Substitutions in an antibody Fv against an anti-sigma factor antagonist from Streptosporangiaceae, and their effects at the interface

The target is an anti-sigma factor antagonist from Streptosporangiaceae, and the binder is an antibody Fv made of a VH and a VL domain. The site poses a mixed chemical problem. Greasy side chains on its helices offer nonpolar surface, but they lie close to serines, a threonine, histidines and a pair of arginines. A binder has to bury the first group without leaving the polar and charged groups of the second unsatisfied. All structures here are computed models, and whether each change strengthens, weakens or preserves binding is likewise a computed judgement, not a measurement. Whether any of these designs really binds is unknown.

Target sequence: MTSQRQHLPVLAVSATLRDGVSIIHVAGELDLATAPTLRRHLRAATLPSAPPVLIVDVREVSFCDSVGLSELVLALHRSQTGGQRPMLSGQHRSLERPLYRTGLHNAFERHASCDAALRQVGVEAD

Starting design: VH: EVQLQQSGAELVRPGALVKLSCKASGFTIIYVFIHWVKQRPEQGLEWIGWILPLLDRTIYDPRFRGKASITADTSSNTAYLQLSSLTSEDAAVYYCATGLDLIHDVLDYWGQGTTLTVSA VL: DIQMTQSPSSLFASLGGKVTITCKASQDIFNYLAWFQHKPGKGPRLLIHYANELQPGIPSRFSGSGSGRDYSFSISNLEPEDIATYYCLQTNPQDTFGGGTKLEIK

This is the structural model for those sequences.
Amino acid sequence: MTSQRQHLPVLAVSATLRDGVSIIHVAGELDLATAPTLRRHLRAATLPSAPPVLIVDVREVSFCDSVGLSELVLALHRSQTGGQRPMLSGQHRSLERPLYRTGLHNAFERHASCDAALRQVGVEAD
Amino acid sequence: EVQLQQSGAELVRPGALVKLSCKASGFTIIYVFIHWVKQRPEQGLEWIGWILPLLDRTIYDPRFRGKASITADTSSNTAYLQLSSLTSEDAAVYYCATGLDLIHDVLDYWGQGTTLTVSA
Amino acid sequence: DIQMTQSPSSLFASLGGKVTITCKASQDIFNYLAWFQHKPGKGPRLLIHYANELQPGIPSRFSGSGSGRDYSFSISNLEPEDIATYYCLQTNPQDTFGGGTKLEIK
Repeated sequence: MTSQRQHLPVLAVSATLRDGVSIIHVAGELDLATAPTLRRHLRAATLPSAPPVLIVDVREVSFCDSVGLSELVLALHRSQTGGQRPMLSGQHRSLERPLYRTGLHNAFERHASCDAALRQVGVEAD
Repeated sequence: EVQLQQSGAELVRPGALVKLSCKASGFTIIYVFIHWVKQRPEQGLEWIGWILPLLDRTIYDPRFRGKASITADTSSNTAYLQLSSLTSEDAAVYYCATGLDLIHDVLDYWGQGTTLTVSA
Repeated sequence: DIQMTQSPSSLFASLGGKVTITCKASQDIFNYLAWFQHKPGKGPRLLIHYANELQPGIPSRFSGSGSGRDYSFSISNLEPEDIATYYCLQTNPQDTFGGGTKLEIK
């Protein structure tokens, strides 16, 4: 599904650290203009010193193009190869085909919500 | 202008190894799937595999595992197909192709093809 | 591993006529199917993607249809330039070409 772009692209990325878990909440539009903001947060969340579990929450993403998808795909791949336990929280149509085509859909856990992902790893949901 | 420029025709001996190149211009190969396709007159088109340089990930058709190796050099914006232990079955035209898009990878851009001849 | 059965393997047709080519997948491919034209000495040319979406610059006498496992490709008002071999390609998730259809025009 395609939506009209707003006058000024808006992306909100927040990072939450829990015991053993790094949560990256992504809201808004992922595209060329907003990719650097997302990249900065995802790089920090995949460093060797980062917690062993990574949750990327995409439930509030409203638009995602190929550039934005590339950043998400790269982060999930980096997390997996770096020995983290990557999780994707929420569903976004634009991710399903690239993940399926690369085979990465089998490389990380998928959960309906961030709360569900947290319960899976034994962290109290808010 | 989007273009895939392939290396020139190759004549090689059985048992040898050859490396074919596909240089891209007008876009960076980092963010796209680069596909390789084999064409023989009586066998039609056969998909060999792809590389996604962003992830340094390759996927092959099972019939080409052990025969083909796909790599990329992002600094030269070039993809490669290496074929080993060549036999007459490997004599073909080889194409590289791309769709320029992770979401809509539809193979609308093709190189001109490289003819590989295998002779004793 | 998805198999693609393309038929017929060859066709003879008259100028101005119409031909139809079919491809059947071994499982549902969710319209991730493309049609290509291939002429000797040239690279393949994409005509249709996503089963029925015509590429920019491709004449409307080319068309595609189908869903699930069963797909069709048609050329109407055949012209001499349409002499070629035609292939379907499924891309869900890995690529598989059909066997091809060689079109001859009298």

Residues are numbered sequentially along each chain, not by an antibody numbering scheme. In the starting model, the heavy chain covers the nonpolar patch: VH Leu54 and Leu55 in CDR-H2 pack on target Leu74, Val73 and His77, while VH Leu102 and Ile103 in CDR-H3 lie against target Ser70, Ser66 and Asp65. The arginines are met by acids and by the light chain. VH Asp105 and VL Asp95 form salt bridges with target Arg101, and VL Thr91 and Asn92 hydrogen-bond to target Arg97.

The first candidate carries two VH substitutions, p.Leu55Ser in CDR-H2 and p.Ile103Val in CDR-H3. Leu55 packs on target Val73 and His77, and Ile103 on target Asp65 and Ser66. Scored together, the pair returns a predicted loss in binding, and a large one, so the starting design remains the best design so far. The model does not place this variant reliably, so its new contacts cannot be read. A plausible reason is that serine gives up nonpolar bulk against Val73 and valine trims a little more, but the two effects are not separated.

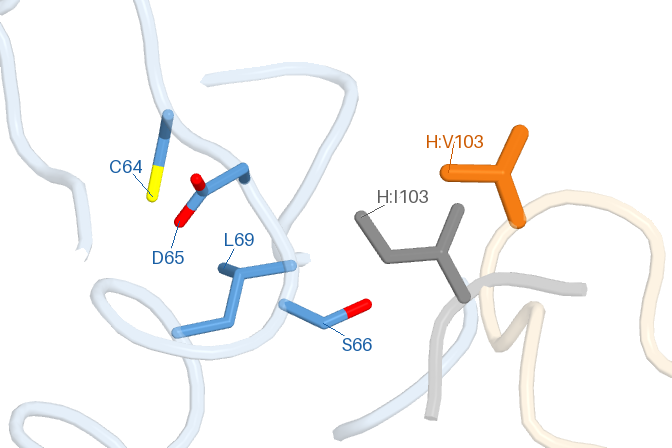
VH p.Ile103Val near target Cys64, Asp65, Ser66 and Leu69, with the variant laid onto the earlier design's pose; the old side chain is gray, the new one orange and the target's residues blue. Only one of the repeated predictions is pictured each time, with dashes for its possible hydrogen bonds; the description keeps to bonds found in a majority of the models.

The next candidate carries VH p.Tyr31Asn in CDR-H1. Tyr31 sits at the edge of the interface and only grazes target Ser70. The predicted affinity goes up, by a large margin, and this variant becomes the best design so far. Asn31 now hydrogen-bonds to Ser70. Elsewhere, VH Arg57 packs on target Gly103, and the backbone of VH Leu102 hydrogen-bonds to target Ser66. The likely reason is that a compact polar side chain suits a serine better than a large aromatic ring that hardly touches it.

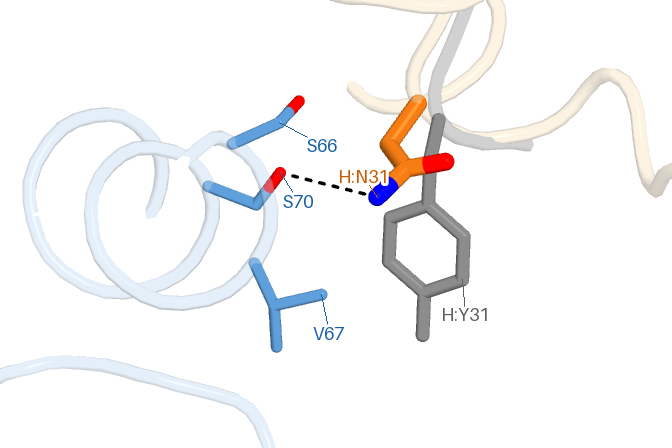
VH p.Tyr31Asn near target Ser66, Val67 and Ser70.

VH p.Ile103Phe follows, in CDR-H3. In the current model Ile103 packs on target Asp65, Ser66, Leu69 and Pro98. The substitution appears to improve predicted binding to the target, and the variant is carried forward as the best design so far. Phe103 keeps all four contacts and adds target Cys64 and Leu95. The backbone of VH Asp105 also gains a hydrogen bond to target Arg101, and VL Thr91 now packs on that arginine. The larger aromatic side chain probably helps by covering more nonpolar surface.

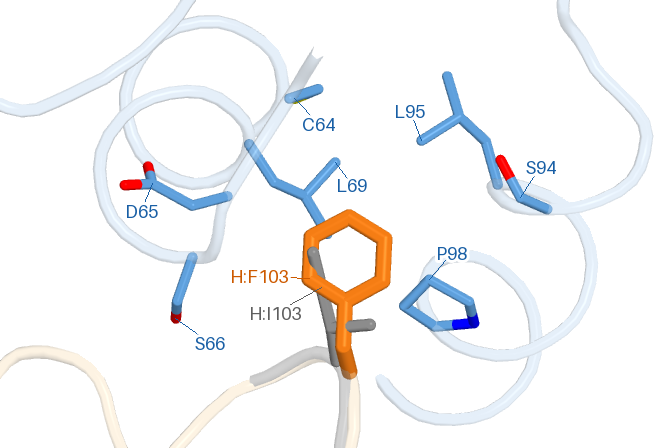
VH p.Ile103Phe near target Cys64, Asp65, Ser66, Leu69, Ser94, Leu95 and Pro98.

In the light chain, VL p.Asn52Asp changes a CDR-L2 residue that makes no steady contact with the target. Following this substitution, the binder is predicted to hold the target about as tightly as the best design so far, which stays unchanged. Asp52 makes no steady contact either. The added negative charge probably lies too far from the interface to matter.

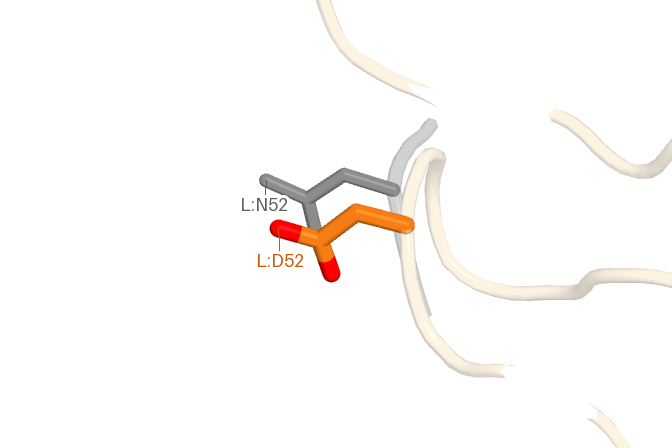
VL p.Asn52Asp, with no target residue close enough to be drawn.

Two substitutions are then made together, VH p.Asn31Pro in CDR-H1 and VL p.Asn92Asp in CDR-L3. In the current model VH Asn31 lies only loosely against target Ser66 and Ser70, and VL Asn92 is just within reach of target Arg97 and Tyr100. One would expect this variant, compared with the best design so far, to bind the target more weakly, and it is set aside. Asp92 does form a salt bridge with Arg97, and VH Leu54 gains packing on target Val73. Against that, VH Trp50 loses target Thr102, VH Leu55 loses target Leu74, and the backbone hydrogen bond from VH Asp105 to Arg101 disappears. These losses may outweigh the new charge pair, though the model cannot say which substitution causes them.

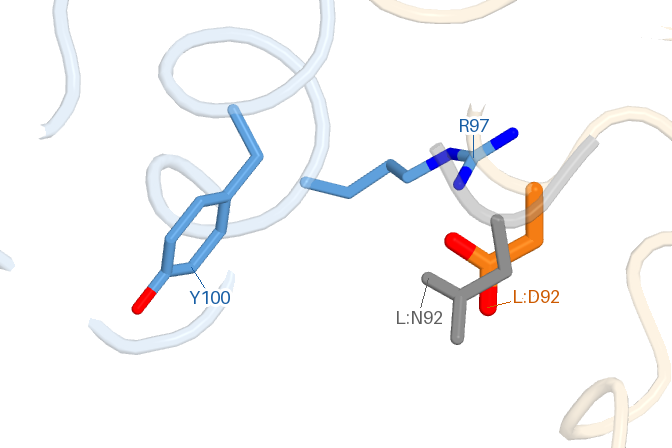
VL p.Asn92Asp near target Arg97 and Tyr100.

VH p.Leu107Asn, late in CDR-H3, replaces a leucine that makes only marginal contact with target Arg101. Following it, the complex with the target is predicted to be about equally stable, and the best design so far stays as it was. Asn107 has no steady contact, while VH Asp105 gains a salt bridge with target Arg97. Leu107 probably contributes too little for its loss to show, and the extra salt bridge brings no visible benefit.

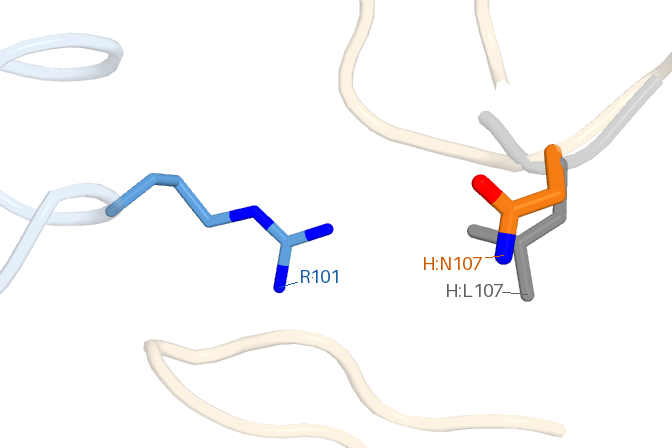
VH p.Leu107Asn near target Arg101.

VH p.Leu55Ile returns to CDR-H2. Leu55 now packs on target Val73, Leu74, His77 and Leu104. Scored against the best design so far, the substitution gives a predicted gain, and the variant takes over that place. Ile55 packs on the same four residues, and the only listed addition is VH Leu54 packing on Val73. The two side chains are equally nonpolar and similar in size, so the contacts explain the gain only in part; a slightly better fit of the branched side chain is possible.

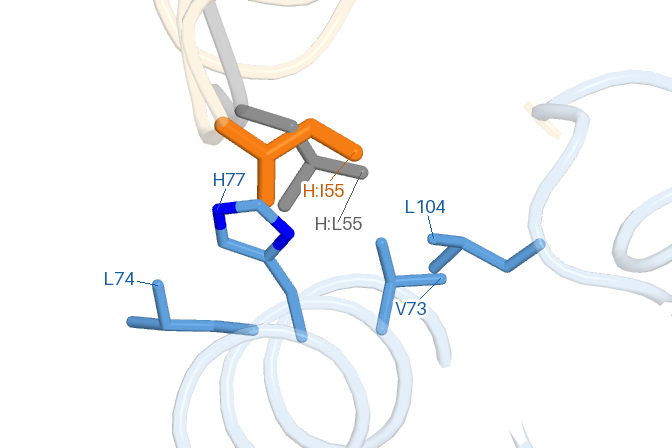
VH p.Leu55Ile near target Val73, Leu74, His77 and Leu104.

VL p.Pro93Ser alters CDR-L3, where Pro93 packs on target Tyr100 and its backbone hydrogen-bonds to target Arg101. The predicted affinity is flat, and the best design so far is kept. Ser93 merely brushes Tyr100, its backbone hydrogen bond is gone, and Arg101 also loses the backbone hydrogen bond from VH Asp105 and the packing of VL Thr91. The contacts do not explain why so many losses cost so little.

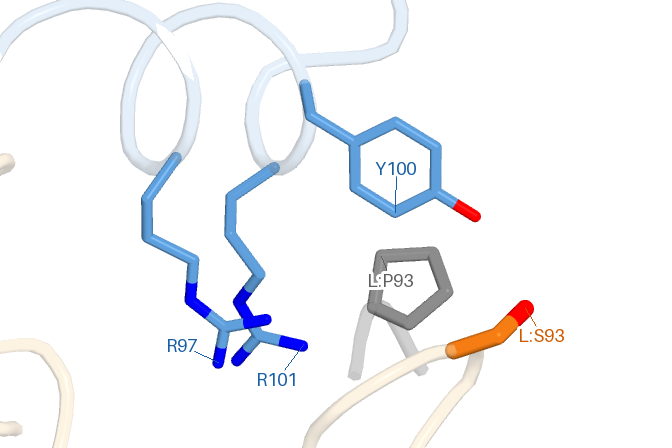
VL p.Pro93Ser near target Arg97, Tyr100 and Arg101.

Another pair falls in CDR-H2: VH p.Leu52Lys and VH p.Leu54Val. Leu52 packs on target Thr102, and Leu54 on target Ser70, Val73 and Leu74. Together they appear to impair predicted binding severely, and the variant is dropped. No trustworthy placement emerges, so the new contacts are unknown. Lysine would bring a positive charge to a surface already rich in arginine, and valine is smaller than leucine. Either could contribute, and the pair does not show which dominates.

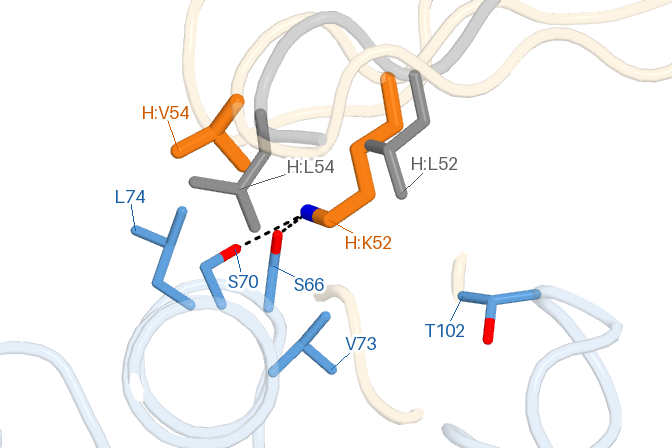
VH p.Leu54Val and p.Leu52Lys near target Ser66, Ser70, Val73, Leu74 and Thr102.

The following candidate combines VH p.Leu54Tyr in CDR-H2 with VH p.Phe103Gln in CDR-H3. Leu54 has the contacts just described, and Phe103 packs on target Cys64, Asp65, Ser66, Leu69, Leu95 and Pro98. With both changes, the binder is predicted to hold the target far less tightly, and the best design so far stands. The whole pose shifts. Tyr54 packs on target Val67 and Ser70, while Gln103 hydrogen-bonds to the backbone of Cys64 and Ser94 and packs on Ser94. VH Ile55 loses Val73 and Leu74, and VH Leu52 loses Thr102. Polar glutamine probably replaces the buried phenylalanine poorly, although Tyr54 may share the blame.

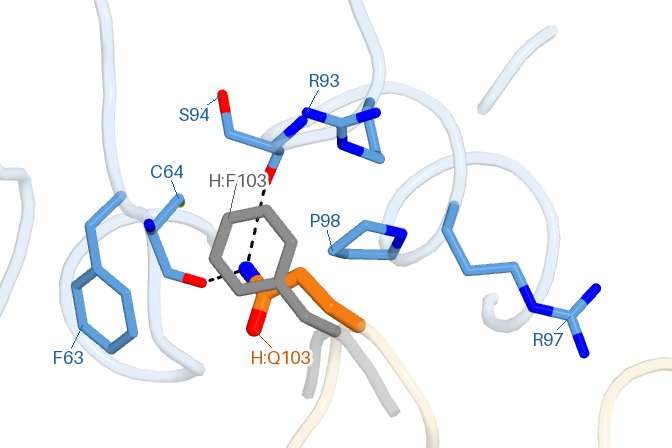
VH p.Phe103Gln near target Phe63, Cys64, Arg93, Ser94, Arg97 and Pro98, with the old binder laid onto the new pose.

VL p.Asn31Gly changes a CDR-L1 residue with no steady contact to the target. One would expect this variant to bind about as tightly as the best design so far, which is retained. Gly31 makes no steady contact either, so there is little at the interface for the change to disturb.

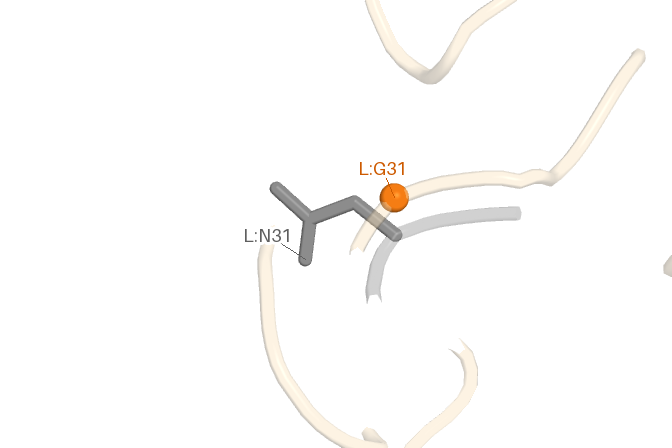
VL p.Asn31Gly, with no target residue close enough to be drawn.

Its neighbour is changed in VL p.Phe30Asn. Phe30, also in CDR-L1, has no steady contact with the target. The complex is predicted to be about equally stable, and nothing is carried forward. Asn30 stays out of contact too, which suggests that even a change from aromatic to polar matters little here.

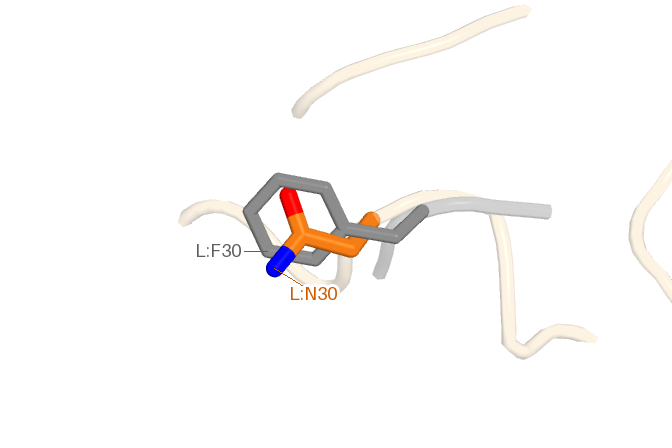
VL p.Phe30Asn, with no target residue close enough to be drawn.

VH p.Arg57Ser tests the end of CDR-H2. The side chain of Arg57 hydrogen-bonds to the backbone of target Thr102 and Gly103 and also packs on Gly103. Scored against the best design so far, the substitution is predicted to be neutral, and that design is kept. Ser57 retains the hydrogen bond to the Thr102 backbone, and VH Trp50 gains packing on Arg101, while VH Asp105 loses its backbone hydrogen bond to Arg101 and VL Thr91 its packing there. The retained polar contact may be what preserves binding.

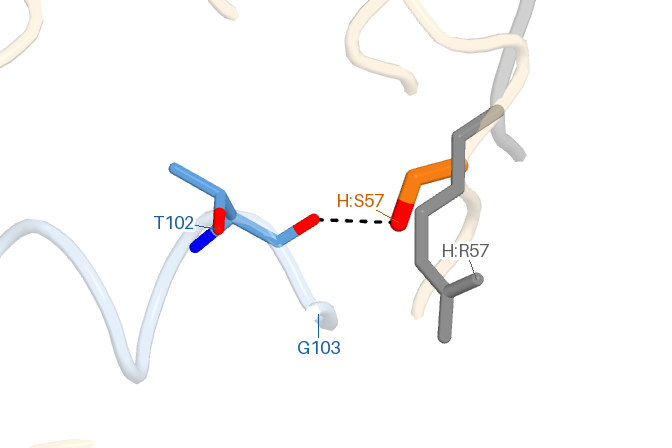
VH p.Arg57Ser near target Thr102 and Gly103.

At the same position, VH p.Arg57Phe replaces the same arginine, with the same contacts to Thr102 and Gly103, by an aromatic residue. The predicted affinity goes down sharply, and the variant is not kept. Phe57 packs on Thr102 but forms no hydrogen bond. Since serine is tolerated here, the probable fault is the loss of polar contact with the target backbone, not the loss of arginine's size or charge.

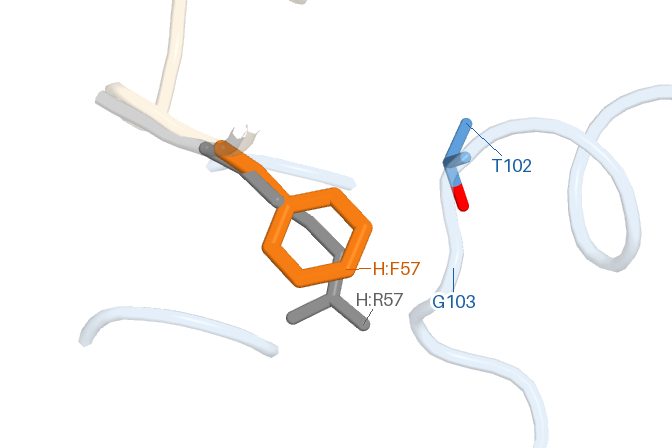
VH p.Arg57Phe near target Thr102 and Gly103.

A further candidate pairs VH p.Phe33His in CDR-H1 with VL p.Asn92Gly in CDR-L3. Phe33 packs on target Arg101 and Thr102, and the side chain of Asn92 hydrogen-bonds to target Arg97. Together the substitutions appear to improve predicted binding, and the variant becomes the best design so far. His33 packs on Arg101 and hydrogen-bonds to its backbone. The backbone of Gly92 hydrogen-bonds to Arg101, while that of VL Pro93 no longer does; Pro93 instead adds packing on target His105. A polar aromatic ring probably suits the arginine's surroundings, but the gain belongs to the pair.

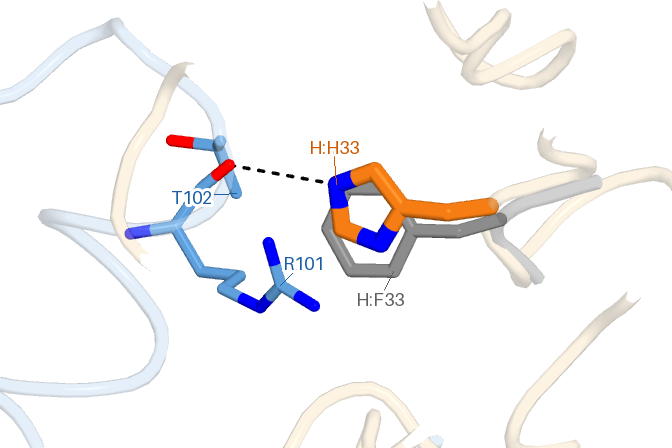
VH p.Phe33His near target Arg101 and Thr102.

This last variant is the best overall. It differs from the starting design by p.Tyr31Asn, p.Phe33His, p.Leu55Ile and p.Ile103Phe in VH and by p.Asn92Gly in VL, and it is predicted to bind far better than that design.

Final design: VH: EVQLQQSGAELVRPGALVKLSCKASGFTIINVHIHWVKQRPEQGLEWIGWILPLIDRTIYDPRFRGKASITADTSSNTAYLQLSSLTSEDAAVYYCATGLDLFHDVLDYWGQGTTLTVSA VL: DIQMTQSPSSLFASLGGKVTITCKASQDIFNYLAWFQHKPGKGPRLLIHYANELQPGIPSRFSGSGSGRDYSFSISNLEPEDIATYYCLQTGPQDTFGGGTKLEIK

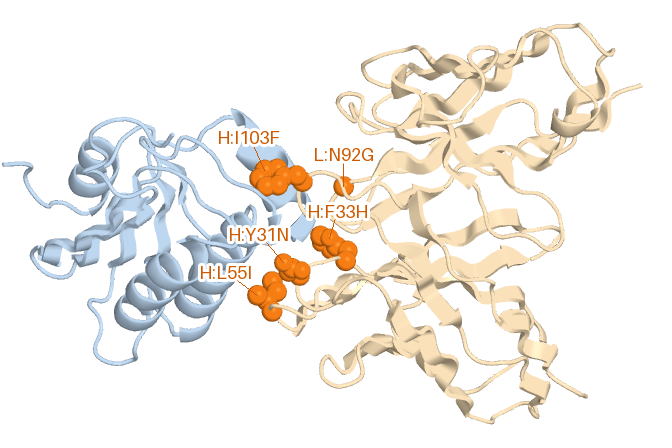
The whole final complex, with the target in pale blue, the binder in pale orange, and the side chains that differ from the start as orange spheres.

The predictions favor a binder that treats this site as two neighbouring surfaces. On the nonpolar one, VH 103 wants a large aromatic side chain: phenylalanine outranks isoleucine, and the candidates with valine or glutamine do badly, though each carries a second change. VH 55 wants a branched nonpolar residue, with isoleucine ahead of leucine; serine appears only in a failed pair. Leucine is the safest choice at VH 52 and 54, since every departure there coincides with a large predicted loss, but none was tested alone.

Around Thr102 and the arginines, polar groups matter more. VH 57 needs a side chain that can hydrogen-bond to the target backbone; arginine and serine serve equally, and phenylalanine should be avoided. At VH 31, asparagine is favored over tyrosine beside Ser70, while proline is doubtful. Histidine at VH 33 and glycine at VL 92 are favored as a pair. VH Asp105 and VL Asp95 pair with Arg101 throughout the favored designs and are sensible to keep, though neither was varied. Adding more acid is not a sure gain, as the Asp92 candidate shows. VL 30, 31 and 52 lie outside the interface, and VH 107 and VL 93 tolerate the changes tried, so these positions offer freedom more than predicted affinity.